# Designing a minibinder against ADP-ribose pyrophosphatase

Our target is an ADP-ribose pyrophosphatase from Actinomycetota, possibly one domain of the full protein. The site combines a hydrophobic patch with strands, loops and a helix rich in acidic residues.

The target sequence is: MKEKKFTVVESNLIYDGAIIRLHVDKIRNTEGRILEREVVEHLDAVGIVALDAHNNIVLVRQYRHPLKRDLLEIPAGLLAEGEHPADCAIRELKEETGYKAGTIEKLAAFYTSAGFTDERFYLFFSDDLEEGEPELEPDEEDIELVLIPLERALEMVSSGEIEDAKTLTAILMAAQKVGRIGL

We start from this 91-residue minibinder: QFTFDRAFKNLKPEMQLSVVEYLYEAFKMRAERSKGDEKKNKKYKQMAADLAEAYEKYKGDSKKLAEAMAEIDKKFPGGELQRVMNKMMSR

Predicted complex (target, then binder):
């Protein structure tokens, strides 16, 4: 392997929080120049694109404080210490929507915003669902279950009505997996 | 790398209190939902009781509160405190 172009000279921790860790790194390029990089370490996240028996995508609508409004998204959550991504996907689906996934399949793993964060997202798929009751936490009572036919969801991706990156990815990958679009 | 103990200990005191209040409410709700499962119901009731005790006893002492919360986390393994706190923080 070729030697790395950049090396970390110093890492200055600015904030050490529950779900993020902010630091500023001093790095050295191959010419010896010192540069700064603002870095957010973030817990990994997991989500699941689920199809019910009527070919509806299972979505939730929930308040997102960074946007100060609701956003339409696949069920998702943060990966806890020692938790396997597949287990997290099943758990988050059940907690937020009440659906129990019988079988699941990993579709993708990707970085969400590599310019400043190392957050990695694991995306799962299921079309083997059993209904049940949600298990919402105290501040999650605003979460609304939204079932959208796959064809309509694809139109909403194209029109910009769906604005969440992991949800765009999920709908497109689910559609490709079930043969609605070609790759 | 991200653990409940480290995350809670590093919170400002007023945020620590908010987190304990949120956890208490969350595990009270879980207790109500688990009345059909005796083992889970007893666990969630005890978690809520332990959280309430830690809050009342140590709400004026951030360091002792963090130590009490770490003991609760050890007593009830499985990462449930972290998962609930993470939900609070990621909204």
């Amino acid at each position: 392997m070729k030697e790395k172009k950049f090396t970390v000279v110093e890492s200055n921790l600015i904030y050490d929080g529950a779900i993020i860790r902010l630091h500023v790194d001093k790095i050295r390029n191959t010419e010896g120049r010192i540069l700064e990089r603002e870095v957010v370490e973030h817990l990994d996240a997991v989500g699941i694109v689920a199809l019910d028996a009527h070919n509806n995508i299972v979505l939730v609508r929930q308040y997102r404080h960074p946007l100060k409004r609701d956003l339409l998204e696949i069920p998702a959550g943060l990966l806890a210490e020692g938790e396997h991504p597949a287990d997290c996907a099943i758990r988050e689906l059940k907690e937020e929507t009440g659906y129990k996934a019988g079988t699941i399949e990993k579709l993708a793993a990707f970085y969400t915003s590599a310019g400043f964060t190392d957050e990695r997202f694991y995306l799962f798929f299921s079309d083997d669902l059993e209904e049940g009751e949600p298990e919402l936490e105290p501040d999650e009572e605003d979460i609304e279950l939204v079932l959208i036919p796959l064809e309509r969801a694809l139109e909403m991706v194209s029109s910009g009505e769906i604005e969440d990156a992991k949800t765009l990815t999920a709908i497109l990958m689910a559609a490709q997996k079930v043969g609605r679009i070609g790759l | 790398q991200f653990t409940f103990d480290r995350a809670f200990k590093n919170l400002k005191p007023e945020m620590q209190l908010s987190v304990v209040e949120y956890l208490y409410e969350a595990f009270k709700m879980r207790a109500e939902r688990s009345k059909g499962d005796e083992k889970k119901n007893k666990k969630y009731k005890q978690m809520a009781a332990d959280l309430a005790e830690a809050y009342e006893k140590y709400k004026g002492d951030s360091k002792k509160l963090a130590e009490a919360m770490a003991e609760i986390d050890k007593k009830f393994p499985g990462g449930e405190l972290q998962r609930v706190m993470n939900k609070m923080m990621s909204r």

Every structure and binding outcome here is a computational prediction, and none has been measured. Each mutant is built on the running best and compared with it. Mutations always refer to the binder.

## The acidic loop and its surroundings

Arg6Ile/Arg33Glu decreases predicted affinity. In helix 1, Arg6 forms a salt bridge with the target's Asp16. In helix 2, Arg33 lies against the target's Glu135 and Leu136 and hydrogen-bonds to the Leu136 backbone. Neither replacement keeps a steady contact, so either loss could matter.

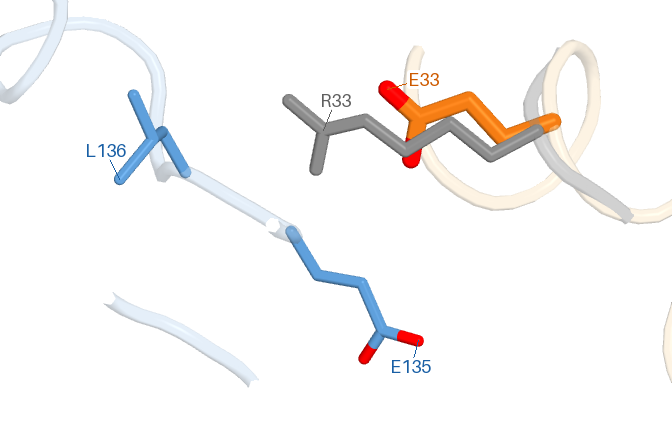
Arg33Glu beside target Glu135 and Leu136, with the old side chain gray, the new one orange and target residues blue. Throughout, dashed lines are the polar contacts of just the one model drawn; some don't hold up in repeat predictions, and the text doesn't count them.

Met29Ile/Lys87Glu/Arg91Asn underperforms badly in silico, with no reliable bound arrangement. We can only consider what is removed. Met29 rests on the target's Glu137 and Pro138, and Lys87 pairs with a cluster of target glutamates. The binder's terminal Arg91 forms salt bridges with the target's Asp139 and Asp142. Losing positive charge against such an acidic surface is a plausible cause.

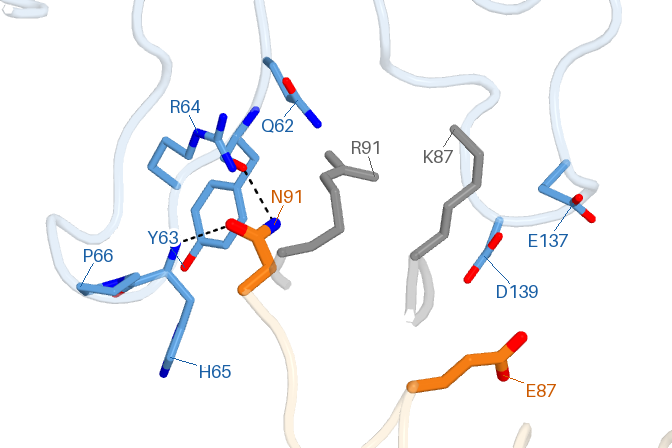
Arg91Asn and Lys87Glu, with target Gln62, Arg64, His65, Glu137 and Asp139.

With Tyr22Leu/Arg30Met, predicted affinity decreases. Both positions lie in helix 2, where Tyr22 packs against the target's Pro138 and hydrogen-bonds to Asp139, and Arg30 forms a salt bridge with the target's Glu137. Their nonpolar replacements only graze this loop. We cannot separate the two effects.

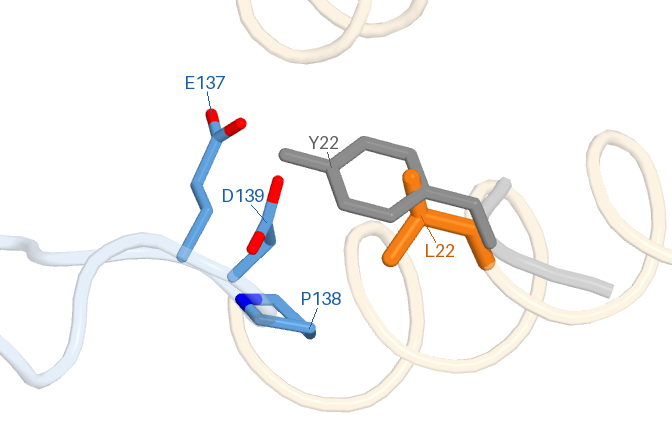
Tyr22Leu beside target Glu137, Pro138 and Asp139.

## The binder's tail and the neighboring helices

Ser90Trp outperforms the starting design in silico. Serine, in the binder's tail, touches the target's Leu78 and makes a backbone hydrogen bond to Arg64. Tryptophan keeps both and also packs against the target's Ile19, His42, Ala45, Arg64, Ala76 and Gly77. Its broad ring probably fills space that serine leaves empty. This becomes the running best.

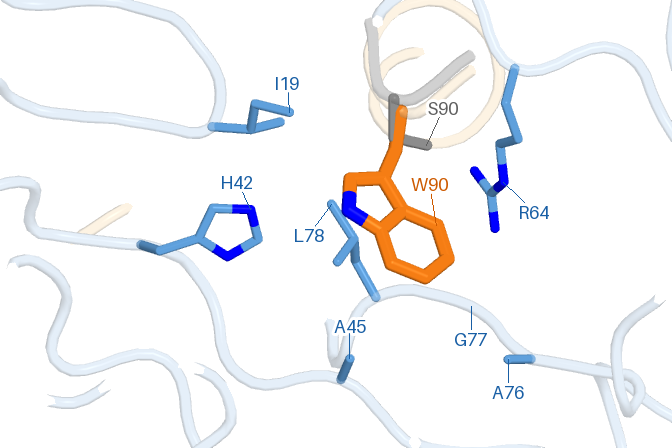
Ser90Trp among target Ile19, His42, Ala45, Arg64, Ala76, Gly77 and Leu78.

For Arg33Tyr/Arg83Asp, predicted affinity falls sharply, and the model finds no dependable placement. Arg33 normally hydrogen-bonds to the target's Leu136 backbone, while Arg83, in helix 5, packs against the target's Ala80 and Arg91. Removing both arginines and adding an acid probably suits this negative surface poorly.

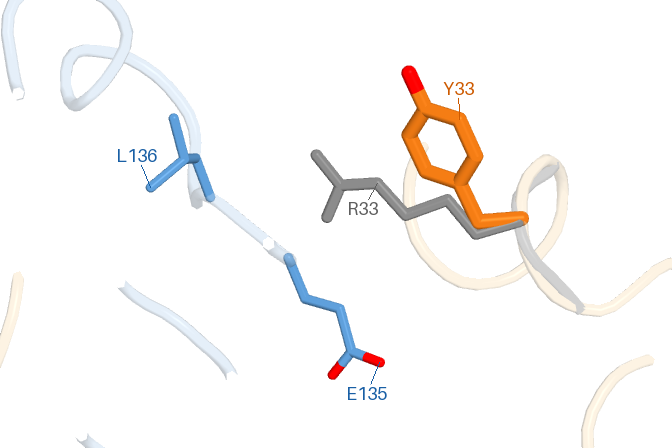
Arg33Tyr laid onto the earlier design's pose, with target Glu135 and Leu136.

Met29Val/Lys87Glu underperforms by a wide margin in silico. Lys87, in helix 5, forms salt bridges with the target's Glu92, Glu95, Glu96 and Glu140. Glutamate faces those same residues with a like charge, so repulsion is the likely problem. Valine also gives up methionine's contact with the target's Pro138, which may contribute.

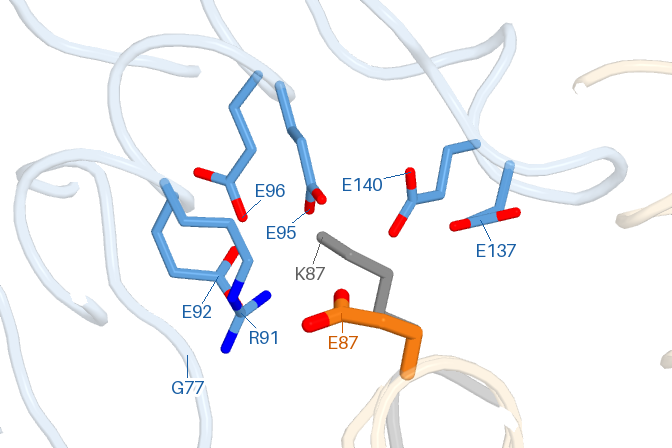
Lys87Glu facing target Arg91, Glu92, Glu95, Glu96, Glu137 and Glu140.

Gln82Glu/Trp90Arg lowers predicted affinity. In helix 5, Glu82 keeps glutamine's contacts but brings negative charge beside the target's Glu81. Arg90 gains a salt bridge with the target's Glu119 and still touches Ile19 and Leu78. However, it loses the rest of tryptophan's packing and sits near the target's positive Arg64. The new salt bridge apparently cannot cover the combined costs.

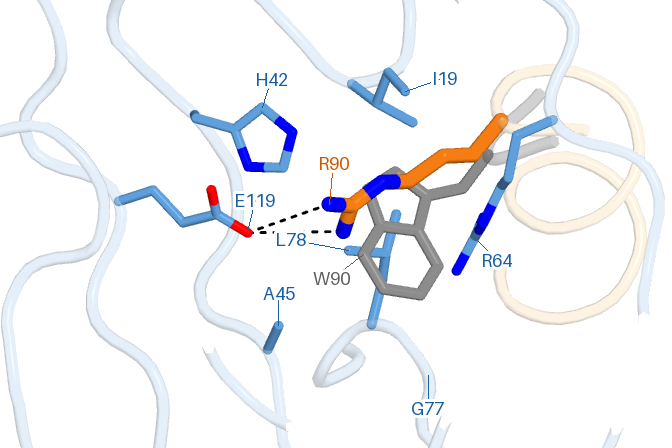
Trp90Arg among target Ile19, His42, Ala45, Arg64, Leu78 and Glu119.

Ala26Ile brings a large decrease in predicted affinity. Alanine, in helix 2, sits against the target's Pro138, and isoleucine reaches Glu137 as well. But look at its neighbors: the binder's Tyr22 and Glu25 lose Pro138, and Arg33 stops packing on the target's Glu135. The extra bulk probably keeps the helix from settling against the loop.

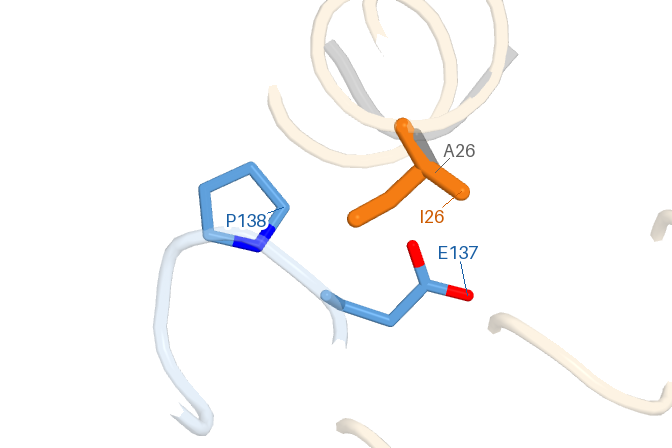
Ala26Ile against target Glu137 and Pro138.

Gln1Arg/Met29Ile/Lys87Trp strongly underperforms in silico. At the binder's N-terminus, Arg1 adds a backbone hydrogen bond to the target's Arg21, and Ile29 keeps contact with the target's Pro138. Trp87 packs among the target's glutamates and hydrogen-bonds to Glu140, but it cannot replace lysine's salt bridges. That is the likeliest cost, though the mutation is not isolated.

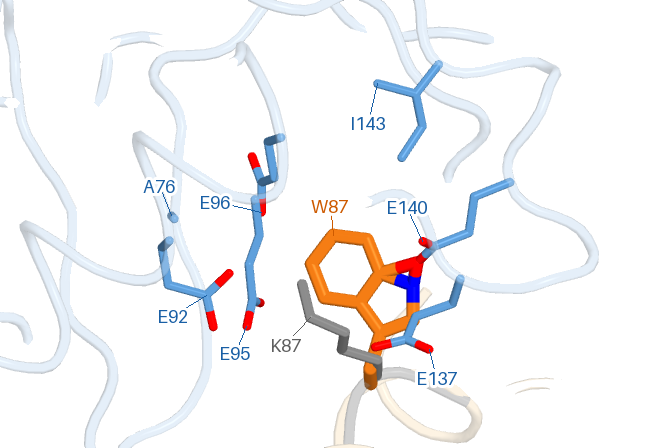
Lys87Trp among target Glu92, Glu95, Glu96, Glu137 and Glu140.

With Arg83Trp/Lys87Tyr, predicted affinity drops steeply, and no trustworthy complex emerges. Helix 5 gives up Arg83, which lies on the target's Ala80 and Arg91, and Lys87, which pairs with the glutamates. Bulky neutral rings may be poor substitutes for flexible positive side chains here.

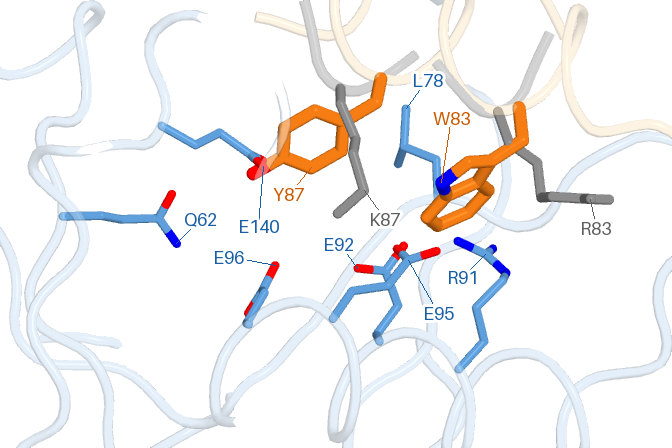
Lys87Tyr and Arg83Trp laid onto the earlier design's pose, with target Arg91, Glu92, Glu95, Glu96 and Glu140.

Ala26Arg/Met89Phe/Trp90Arg underperforms heavily in silico. Arg26 gains a salt bridge with the target's Glu137, yet the binder's Tyr22 and Glu25 again lose Pro138, as they do with isoleucine at 26. Phe89 touches the target's Ala18 and Ile19, just as methionine does. Arg90 once more trades most of tryptophan's packing for the target's Glu119. Crowding at 26 and lost packing at 90 could both contribute.

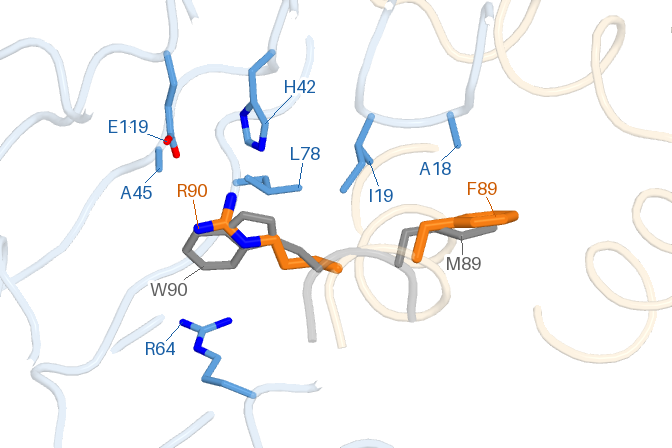
Trp90Arg and Met89Phe, with target Ala18, Ile19, His42, Arg64, Leu78 and Glu119.

## Helix 5 along the hydrophobic patch

Tyr22Val/Asn86Ile increases predicted affinity. Val22 keeps contact with the target's Pro138 while giving up tyrosine's hydrogen bond to its backbone. In helix 5, Asn86 packs only on the target's Leu78, whereas isoleucine also reaches Ile19, Leu43 and Ala80. A nonpolar side chain on this greasy patch plausibly explains the gain, although neither mutation is tested alone. Both join the running best.

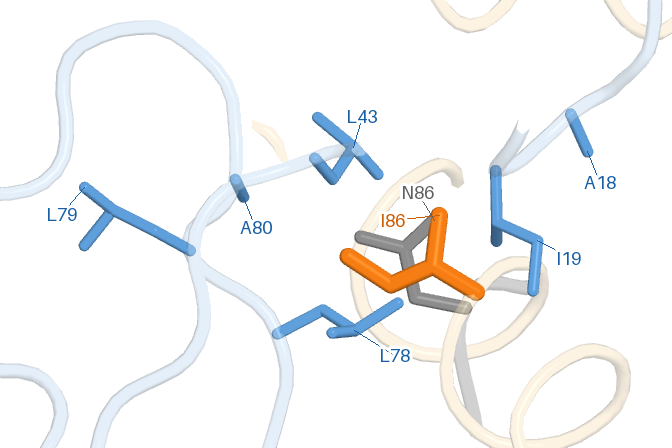
Asn86Ile against target Ile19, Leu43, Leu78 and Ala80.

Gly79Asn/Glu80Asp/Met85Leu outperforms the running best in silico. In the loop before helix 5, glycine has no steady contact, but Asn79 hydrogen-bonds to the backbone of the target's Glu81. The binder's residue 80 has no stable partner before or after, and Leu85 keeps methionine's contact with the target's Ala18. The binder's Arg83 also gains a salt bridge with the target's Glu83. The new polar contacts may explain the gain, and all three mutations carry forward.

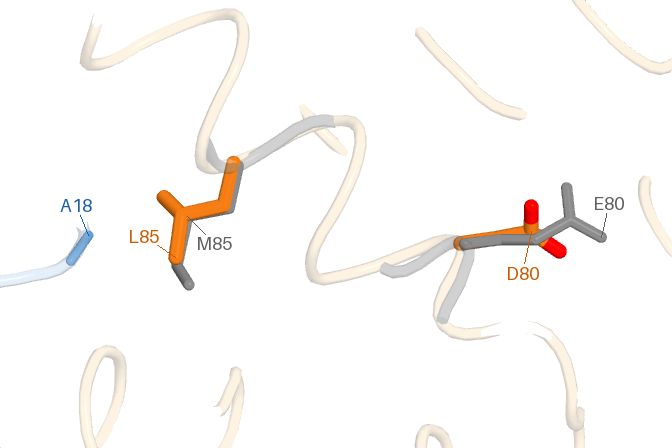
Met85Leu and Glu80Asp, with target Ala18.

For Gln82Glu/Ile86Tyr/Met88Tyr, predicted affinity decreases. Glu82 again places an acid beside the target's Glu81. Tyr86 touches the same patch as isoleucine, and Tyr88 packs on the target's Asp139, which methionine only brushes. Meanwhile, the binder's Arg83 and Leu85 lose the target's Ala80 and Ala18, respectively. Repulsion or a bulkier fit could be responsible.

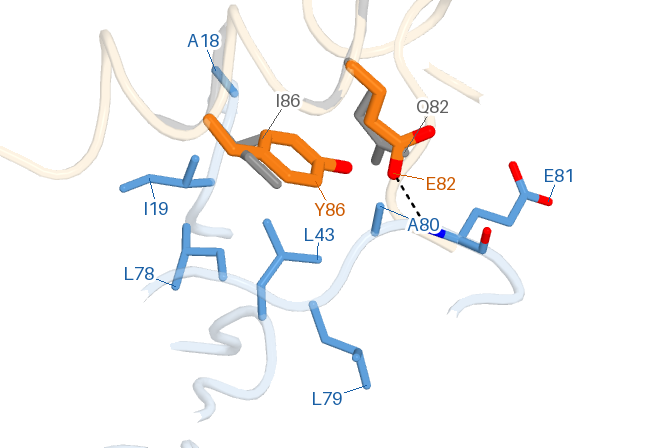
Ile86Tyr and Gln82Glu, with target Ile19, Leu43, Leu78, Ala80 and Glu81.

Ala26Ile/Arg83His falls far short of the running best in silico. Ile26 again extends from the target's Pro138 to Glu137, repeating a mutation that is costly by itself. His83 packs on the target's Arg91 but loses arginine's contact with Ala80 and its salt bridge with Glu83. This pair cannot tell us histidine's share of the loss.

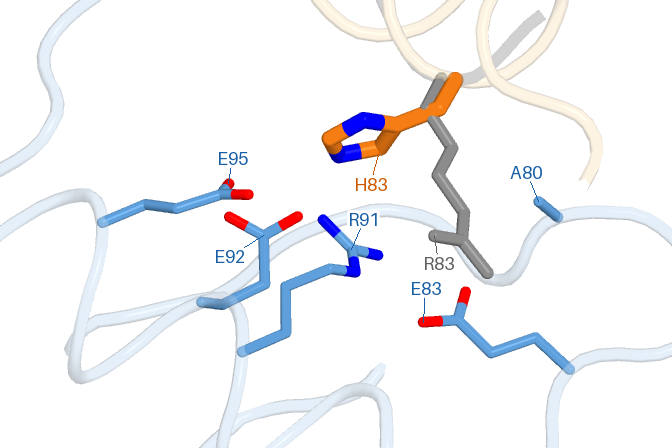
Arg83His, with target Ala80, Glu83, Arg91, Glu92 and Glu95.

Arg83His alone decreases predicted affinity sharply. Histidine avoids the like-charge pairing with the target's Arg91 and even hydrogen-bonds to it. Yet the contacts with the target's Ala80 and Glu83 are gone. Arginine's reach and positive charge seem to matter more, which also fits the mutants carrying aspartate or tryptophan here.

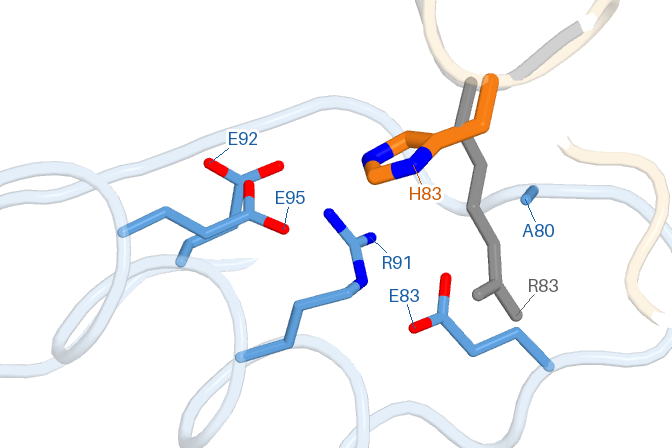
Arg83His beside target Ala80, Glu83 and Arg91.

With Arg30Leu/Gln82Arg/Ile86Val, predicted affinity suffers a large drop. Leu30 loses the salt bridge with the target's Glu137. Arg82 makes only glancing contact, giving up glutamine's hydrogen bond to the target's Glu81 backbone, and the shorter Val86 no longer reaches the target's Ala80. The binder's Asn79 also loses its hydrogen bond, while Arg83 switches from the target's Glu83 to Glu137. No single mutation can be blamed.

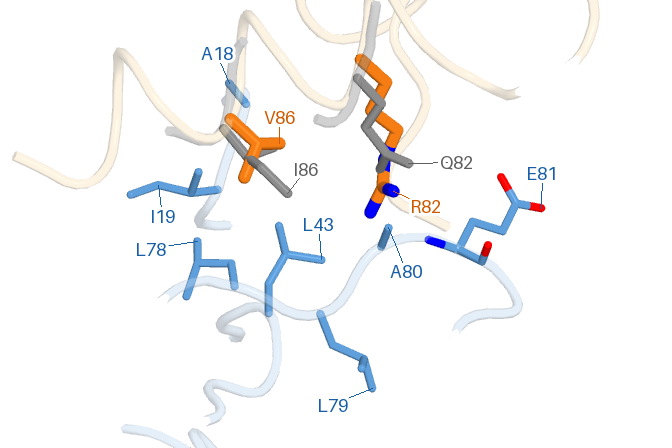
Ile86Val and Gln82Arg, with target Ile19, Leu43, Leu78, Ala80 and Glu81.

## What this target wants from a binder

The best design overall carries Tyr22Val/Gly79Asn/Glu80Asp/Met85Leu/Asn86Ile/Ser90Trp. It far outperforms the start in silico, and its interface is predicted with confidence.

Its sequence is: QFTFDRAFKNLKPEMQLSVVEVLYEAFKMRAERSKGDEKKNKKYKQMAADLAEAYEKYKGDSKKLAEAMAEIDKKFPGNDLQRVLIKMMWR

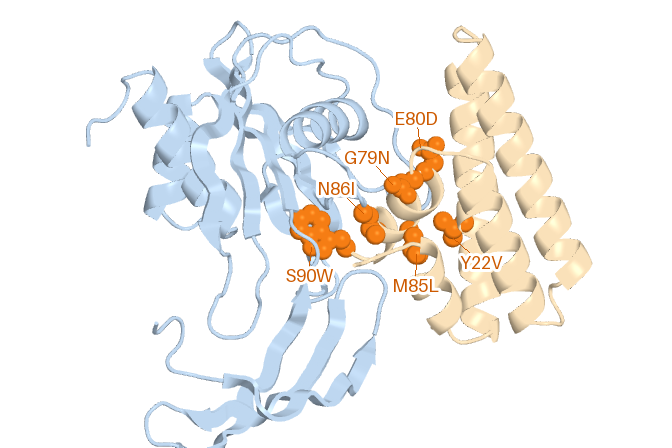
The final complex, with the target pale blue, the binder pale orange and side chains that differ from the start as orange spheres.

The predictions favor nonpolar packing around the target's Ile19 and Leu78. The clearest evidence is for tryptophan at binder position 90, with isoleucine at 86 supported as part of a pair. The binder's Phe2, Leu85 and Met89 also cover this region, though their individual contributions are untested.

Against the acidic residues, the predictions favor long, positive side chains. Arg83 has direct support, while the case for the binder's Lys87, Arg30, Arg33 and Arg91 rests on contacts and combined mutations. Along the backbone of the target's Glu81, the favored design uses neutral hydrogen-bonding residues, Asn79 and Gln82. Against the target's Pro138, binder position 26 does best with a small alanine.

The predictions argue against bulk at binder position 26, acids at 82 and 87, and arginine in place of Trp90. They also disfavor trading the positive charges at 83 and 87 for aromatic rings, even when the ring makes a new hydrogen bond.